Side-chain changes in an antibody against a nucleotidyl transferase domain

The starting design is an antibody Fv, modelled with its heavy CDR-H2 loop against a largely hydrophobic patch of the target and its CDR-H3 and light-chain loops along a more polar surface. The target is a polymerase nucleotidyl transferase domain-containing protein.

Target sequence: MSLKLQVNLQTAKLAEFSRRYGVRELSLFGSVLRGDFRPDSDIDVLVDFEPNAQHSLYDLVRMEEELGALFGRKVDLVEKSGLRNPFRRHEILRTRQVIFAA

Starting design: VH: QVQLVQSGAEVKKPGASVKVSCKASGYTLTDYNINWMRQAPGQGLEWMGWIIPFLVLTTYADKFQGRVTFTLDTSISTAYMELSRLRSDDTAVYYCARGGEEKGGPYLYYWGQGTLVTVSS VL: DVVMTQSPLSLPVTLGQPASISCRSSQSLLDGKGDNGLHWYLQKPGQSPQLLIYLASKRASGVPDRFSGSGSGTDFTLKISRVEAEDVGVYYCMQTLLPLRTFGQGTKLEIK

Co-folded model of the target and the binder:
């Protein structure tokens, strides 16, 4: 499968994933953007849910597994509402790269 | 012995498109992001955007949104930048670049030799 | 968008004398790890840009020790302790902390 074909499939899959889980925004942050990313590194993903979305801890585990399968690497999913350290929150939010927005 | 080798100079008319290639050797193309820059004659460097290959995700600077497309062909280890609806002020040298292996971020360490695109009526 | 402002834009220097170039960012470039996402490049006449300094202060491989970088947050400086003829060219700062990367306008260094 050529990389061009994979681009179209991944975009559609991210949109379908986001609709199923009530996701308003998905972003990358951390090493993948800084260039200290290693081939075996986890991918840090920030999720921002729609205001009225309902989700369980089980849903978060399934989301990590689905995104991991999509990206071919382990995903560490971080919930925007769970960012309580204000310095870490500020850093992530201003340096993130949005990969999906509703 | 990482190398980025770009395609040759192009002369285009206004309204046409150009597709610049950037062939990577000495590493696996999908392991690193590819950035694209341009530089008009006598002017400074301008970041056009990047592609994250393993996610097949592109980011374009606002100025180029809607006119530029980054693609990859992993079977020949080549990245592409296509700019459409060319204008005379798109005359520039276009560069691809990759970050280094060292800790500390996506500083652009390896640069292609540049591709002159001339847009003239 | 993050604006990167270099000064001076033109820098005539006598051979053997020091040179200093300033780069100011409209936002802090300091990350949570204590690194600044600010890098310096030299573009010699007719060449592709080459990395000189990364993360504000680290010299890239093969760069002479007469080049040094300093600063943090919003204010950064590139210094050349003794300018040599091969240092002629245009110097750029670039930020990579924020997703939309930006360059400074460039500083043209010339031998007077």
């Amino acid at each position: 499968m050529s990389l061009k074909l994979q681009v179209n499939l991944q975009t559609a899959k991210l949109a379908e994933f986001s609709r199923r889980y009530g996701v308003r925004e998905l972003s990358l942050f951390g090493s993948v953007l800084r260039g200290d990313f290693r081939p075996d590194s986890d991918i840090d993903v920030l999720v921002d849910f729609e205001p009225n979305a309902q989700h369980s801890l089980y849903d978060l585990v399934r989301m990590e597994e689905e995104l991991g399968a999509l990206f071919g690497r382990k995903v560490d999913l971080v919930e925007k509402s769970g960012l309580r350290n204000p310095f870490r929150r500020h850093e992530i939010l201003r340096t993130r790269q949005v990969i999906f927005a509703a | 012995q990482v190398q980025l080798v770009q395609s040759g100079a192009e002369v285009k008319k206004p309204g046409a498109s150009v597709k610049v290639s950037c062939k990577a050797s000495g590493y696996t193309l999908t392991d690193y992001n590819i950035n694209w820059m341009r530089q008009a004659p006598g002017q400074g460097l301008e970041w056009m955007g990047w592609i994250i290959p393993f996610l097949v995700l592109t980011t374009y600077a606002d100025k180029f949104q809607g006119r530029v497309t980054f693609t990859l062909d992993t079977s020949i280890s080549t990245a592409y930048m296509e700019l459409s609806r060319l204008r005379s002020d798109d005359t520039a040298v276009y560069y691809c670049a990759r970050g280094g292996e060292e800790k500390g971020g996506p500083y652009l360490y390896y640069w292609g030799q540049g591709t002159l695109v001339t847009v003239s009526s | 968008d993050v604006v990167m402002t270099q000064s001076p834009l033109s820098l005539p220097v006598t051979l053997g004398q020091p040179a200093s170039i300033s780069c100011r960012s409209s936002q802090s470039l300091l990350d949570g790890k204590g690194d600044n996402g600010l890098h310096w490049y030299l573009q010699k006449p007719g060449q592709s840009p080459q990395l000189l300094i990364y993360l504000a202060s680290k010299r890239a491989s093969g760069v002479p020790d007469r080049f040094s970088g300093s600063g943090s947050g919003t204010d950064f400086t590139l210094k050349i302790s003794r300018v040599e003829a091969e240092d002629v060219g245009v110097y750029y700062c670039m930020q990579t902390l924020l997703p939309l990367r930006t360059f400074g306008q460039g500083t043209k260094l010339e031998i007077k």

Residues are numbered sequentially along each chain, not by an antibody scheme. Heavy Phe54, Leu55, Val56 and Leu57 lie against target residues including Val7, Leu28, Phe37, Phe71 and Ile99. Heavy CDR-H3 meets target Arg34, while the light chain reaches target Asp36, Arg94 and Thr95. All structures and binding changes here are computed, not measured in the lab. Each trial mutates the best design so far, called the parent.

In trial 1, heavy L55Y with light L98A strongly disfavors predicted binding. Heavy Leu55 rests on target Leu28 and Phe71, while light Leu98 only grazes target Arg94 and Thr95. The variant cannot be placed reliably on the target. Tyrosine may be too large or polar for the leucine's site, but the two mutations are not tested apart.

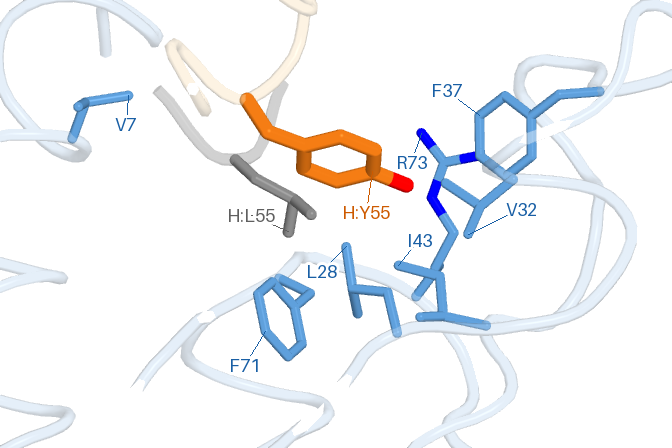
Heavy L55Y near target Leu28, Phe37 and Phe71, with the old side chain gray, the new one orange and target residues blue. Each close-up shows one of several predicted models, with close polar atoms joined by dashes; only those that persist from model to model count as bonds in the text.

As far as predicted binding goes, heavy L57R in trial 2 is detrimental. The leucine lies against target Ile99, and with arginine no dependable binding arrangement emerges. A charged group is probably a poor match for this hydrophobic contact.

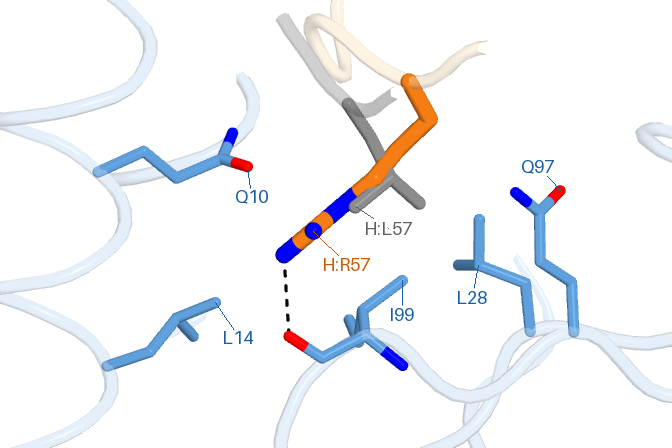
Heavy L57R near target Leu28, Gln97 and Ile99.

Swapped into the parent in trial 3, light G37Y boosts predicted binding. Glycine makes no lasting contact, whereas tyrosine lies against target Arg34 and hydrogen-bonds to target Asp36. The ring likely fills unused space and offers the arginine a flat surface. This variant becomes the parent.

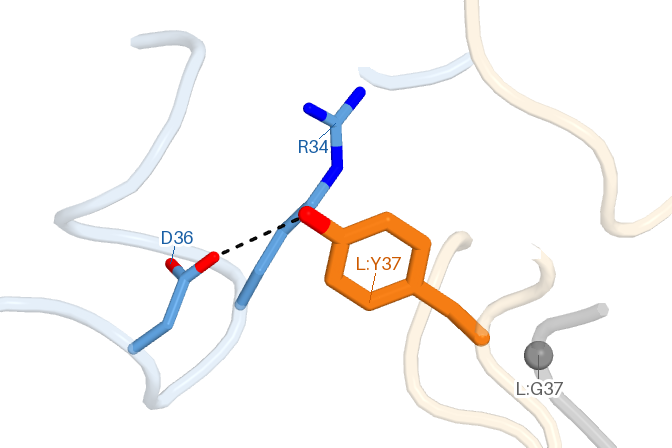
Light G37Y beside target Arg34 and Asp36.

With heavy N33M in trial 4, predicted binding goes up. Asparagine only brushes target Val32, but methionine settles against target Leu33 and Gly35, suggesting that a flexible, nonpolar side chain fits better. Heavy Glu102 also gains a salt bridge to target Arg38. The mutation is kept.

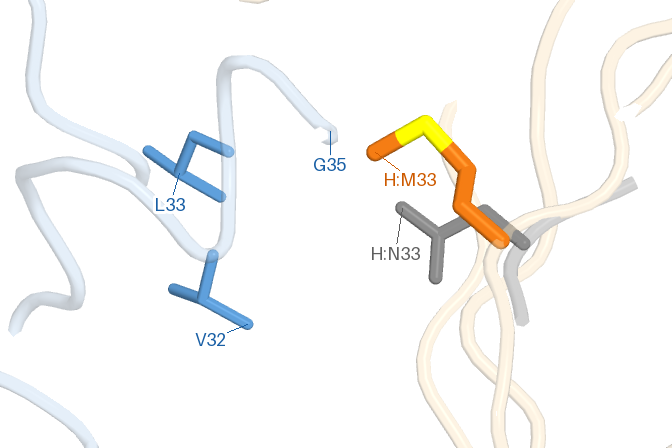
Heavy N33M with target Val32, Leu33 and Gly35.

Following light G32K and light L98Q in trial 5, the binder is expected to bind more weakly. Light position 32 trades a backbone hydrogen bond to target Glu91 for a positive charge near target Arg88. Light Gln98 hardly reaches target Thr95, which the leucine contacts in this parent. Either change could be responsible, and both are dropped.

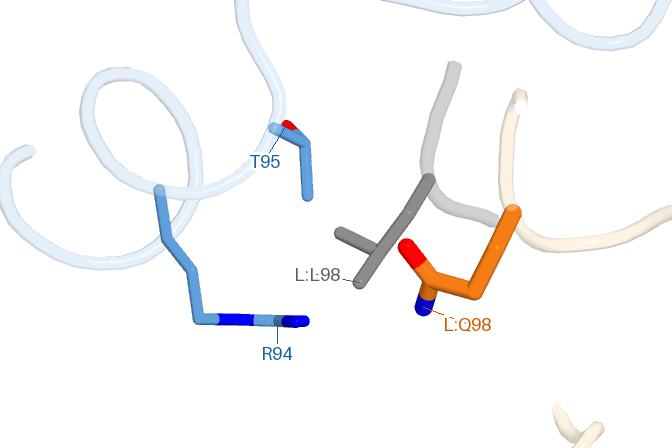
Light L98Q beside target Arg94 and Thr95.

In trial 6, heavy M33H disfavors predicted binding. Histidine hydrogen-bonds to the backbone of target Val32 and touches target Phe37, but gives up methionine's contacts with target Leu33 and Gly35. The new bond apparently does not make up for methionine's fit, and methionine stays.

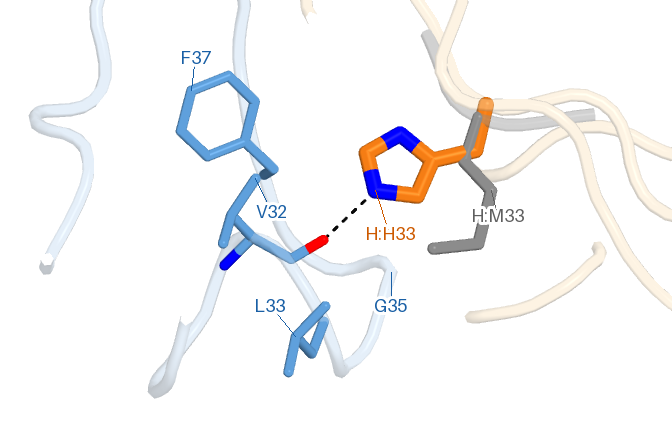
Heavy M33H among target Val32, Leu33, Gly35 and Phe37.

For predicted binding, heavy E102K in trial 7 is neutral. Glutamate's salt bridge to target Arg38 disappears and lysine finds no stable partner, so that bridge seems to contribute little. The parent is unchanged.

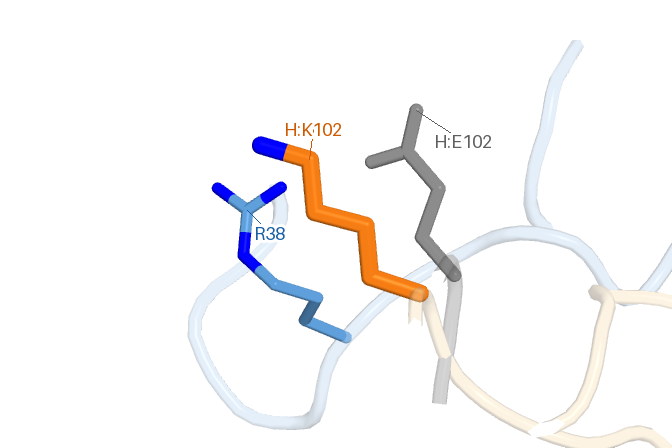
Heavy E102K near target Arg38.

Introduced in trial 8, light T96Q leaves predicted binding about the same. Threonine skims target Arg34, while glutamine presses against it and hydrogen-bonds to its backbone. Elsewhere, heavy Tyr107 loses contact with target Asp36, so gains and losses may cancel. The mutation is not kept.

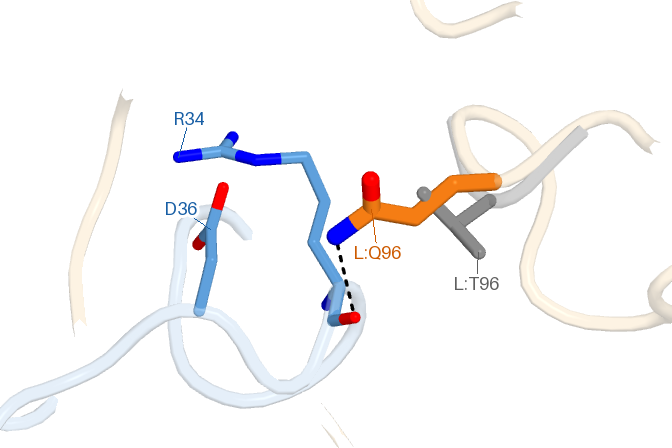
Light T96Q with target Arg34 and Asp36.

With heavy Y107D in trial 9, predicted binding goes down sharply. Tyrosine leans on target Asp36 and hydrogen-bonds to it, whereas aspartate only grazes target Arg34 and Gly35. Trial 8 loses the same contacts at no net cost, so the damage may owe more to placing a negative charge near target Asp36 or removing the ring's bulk.

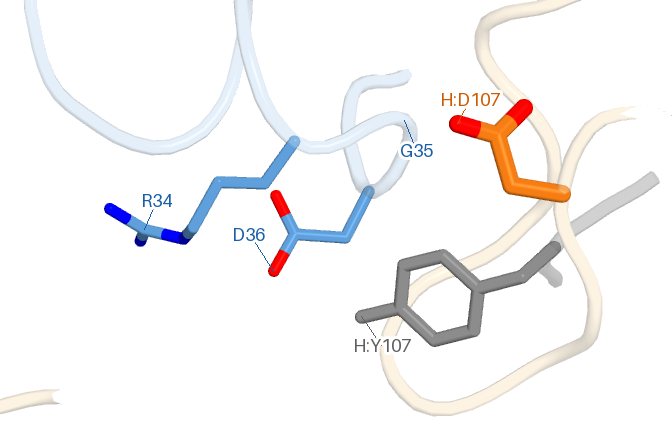
Heavy Y107D near target Arg34, Gly35 and Asp36.

Following light R101Y in trial 10, modelled binding is weaker. Arginine hydrogen-bonds to the backbone of target Leu33 and Arg34 and rests against the latter. Tyrosine keeps only the bond to target Leu33, probably because a hydroxyl cannot bridge backbone groups as arginine's branched tip can.

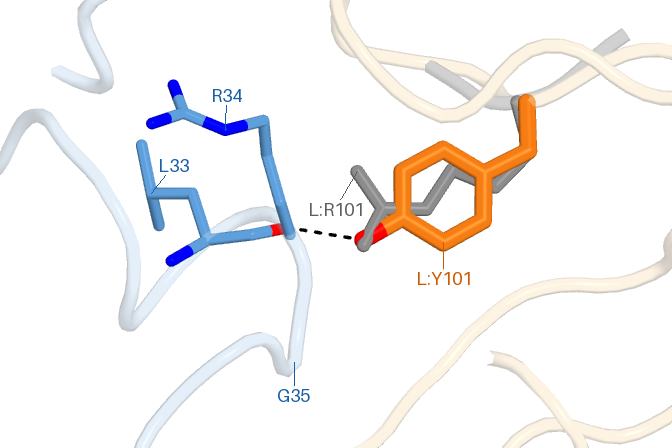
Light R101Y beside target Leu33, Arg34 and Gly35.

In trial 11, light G32S with light L100K favors predicted binding. Serine retains the backbone hydrogen bond to target Glu91 and adds one from its side chain. Light position 100 has no lasting target contact before or after, and light Tyr37 loses its bond to target Asp36. Closer engagement of target Glu91 is a plausible cause, though neither mutation is isolated. Both pass into the new parent.

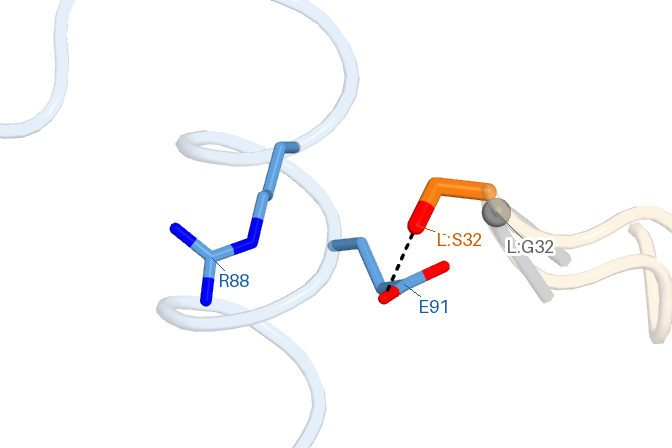
Light G32S near target Arg88 and Glu91.

As far as predicted binding goes, heavy I52Y with light L97Y in trial 12 is detrimental. Heavy Tyr52 keeps isoleucine's contact with target Val32, bonds to that residue's backbone and reaches target Phe37. Light Tyr97 keeps leucine's contact with target Thr95 and adds target Arg34 and Arg94. However, heavy Met33 loses its packing and light Ser28 its bond to target Arg94. One or both rings may be displacing useful neighbors.

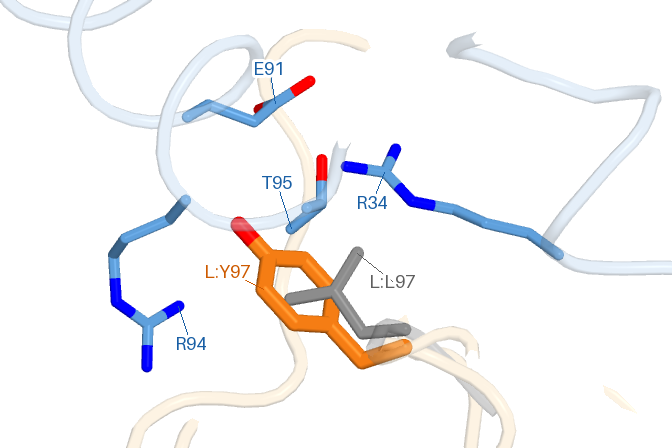
Light L97Y among target Arg34, Glu91, Arg94 and Thr95.

Swapped into the parent in trial 13, light S32R does not appreciably alter predicted binding. Arginine keeps the backbone bond to target Glu91 and replaces serine's side-chain bond with packing against target Arg88 and Glu91. That packing may offset both the lost bond and the like charges. Serine stays.

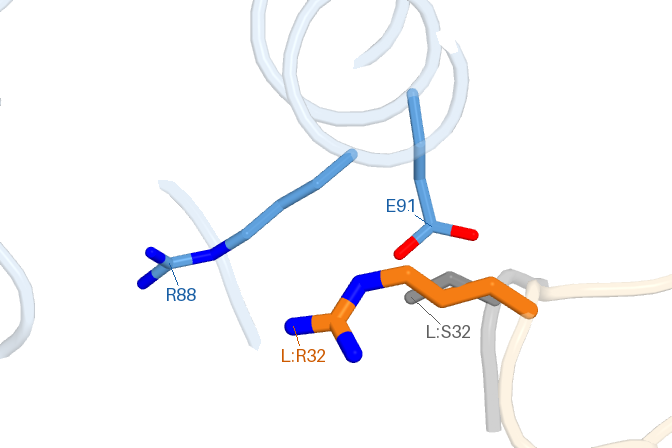
Light S32R beside target Arg88 and Glu91.

With heavy L57F in trial 14, predicted binding goes down. Phenylalanine keeps leucine's contact with target Ile99 and adds target Leu28 and Gln97, while heavy Val56 shifts from target Gln10 toward target Leu3. The contacts do not clearly explain the loss, though the ring may nudge the loop out of place.

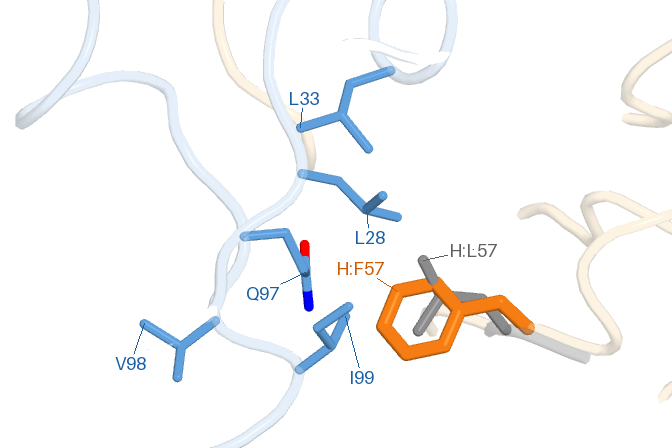
Heavy L57F with target Leu28, Gln97 and Ile99.

Following light D31Y and light Y37L in trial 15, the binder is predicted to bind far more weakly. Light Tyr31 removes a negative charge near target Glu91 and hydrogen-bonds to target Arg34. Light Leu37 still touches that arginine but lacks the hydrogen bond that the parent's tyrosine now makes to it. Losing light Tyr37 is the likelier cause given trial 3, although the pairing leaves this uncertain.

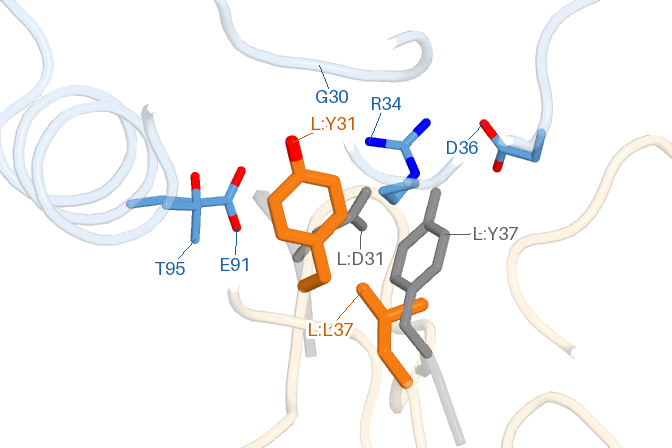
Light D31Y and light Y37L near target Arg34, Asp36 and Glu91.

In trial 16, heavy V56G disfavors predicted binding. Valine sits on a target helix at Gln6, Val7 and Gln10, which glycine scarcely reaches, and heavy Leu55 loses its backbone bond to target Gln10. Removing the side chain probably leaves a gap and loosens the loop.

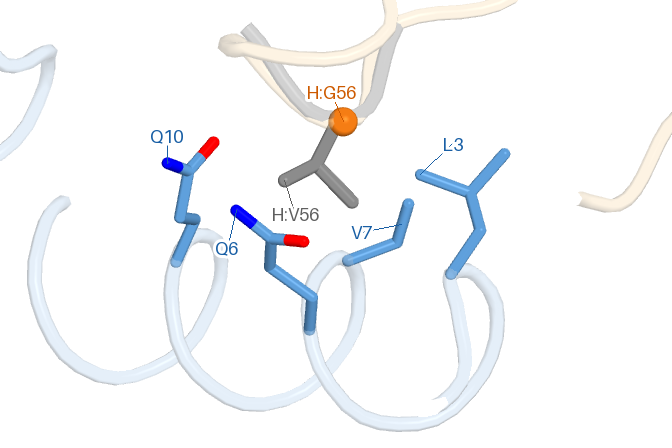
Heavy V56G beside target Leu3, Gln6, Val7 and Gln10.

For predicted binding, heavy L57I with heavy G104A in trial 17 is highly detrimental. In the parent, heavy Leu57 contacts target Ile99 and heavy Gly104 has no consistent partner. The variant has no reliable placement to compare. Isoleucine's branching may fit poorly, or alanine may restrict the shape of CDR-H3.

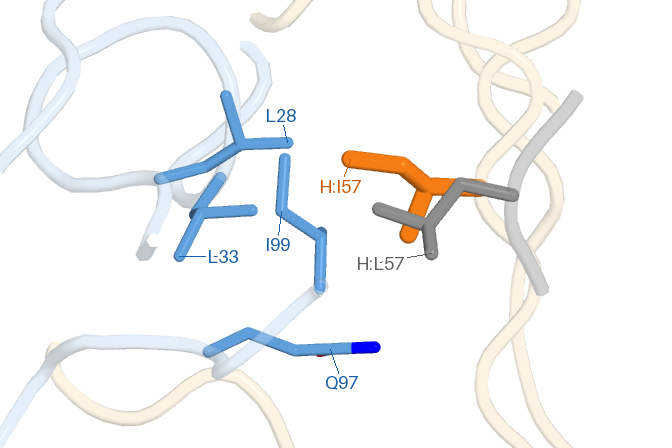
Heavy L57I, laid onto the parent's pose, with target Leu28, Leu33, Gln97 and Ile99.

The best design in the series is the variant from trial 11, carrying heavy N33M and light G32S, G37Y and L100K. Its predicted binding is far better than that of the start, and its interface is modelled with confidence.

Final design: VH: QVQLVQSGAEVKKPGASVKVSCKASGYTLTDYMINWMRQAPGQGLEWMGWIIPFLVLTTYADKFQGRVTFTLDTSISTAYMELSRLRSDDTAVYYCARGGEEKGGPYLYYWGQGTLVTVSS VL: DVVMTQSPLSLPVTLGQPASISCRSSQSLLDSKGDNYLHWYLQKPGQSPQLLIYLASKRASGVPDRFSGSGSGTDFTLKISRVEAEDVGVYYCMQTLLPKRTFGQGTKLEIK

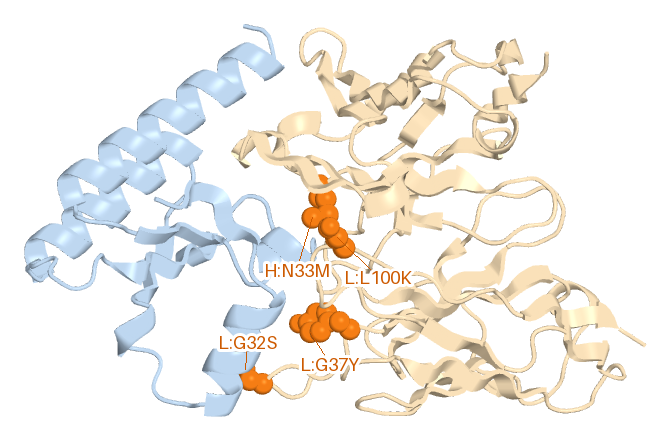
The whole final complex, with the target pale blue, the binder pale orange and side chains that differ from the start as orange spheres.

Against this target, the predictions favor a closely fitted hydrophobic CDR-H2: heavy Phe54 and Leu55 on the patch around target Phe37 and Phe71, heavy Val56 on the helix bearing target Val7, and heavy Leu57 on target Ile99. Along target Leu33 to Asp36, they favor a flexible, nonpolar methionine at heavy 33, tyrosines at light 37 and heavy 107, and an arginine at light 101 to bond to the target backbone. Near target Glu91, serine and arginine serve about equally at light 32.

The predictions argue against positive charge or an aromatic ring at heavy 57, removing the side chain at heavy 56, and an acid at heavy 107. They also caution against adding contacts for their own sake, since several variants that reach more target residues fare no better than their parent, or worse.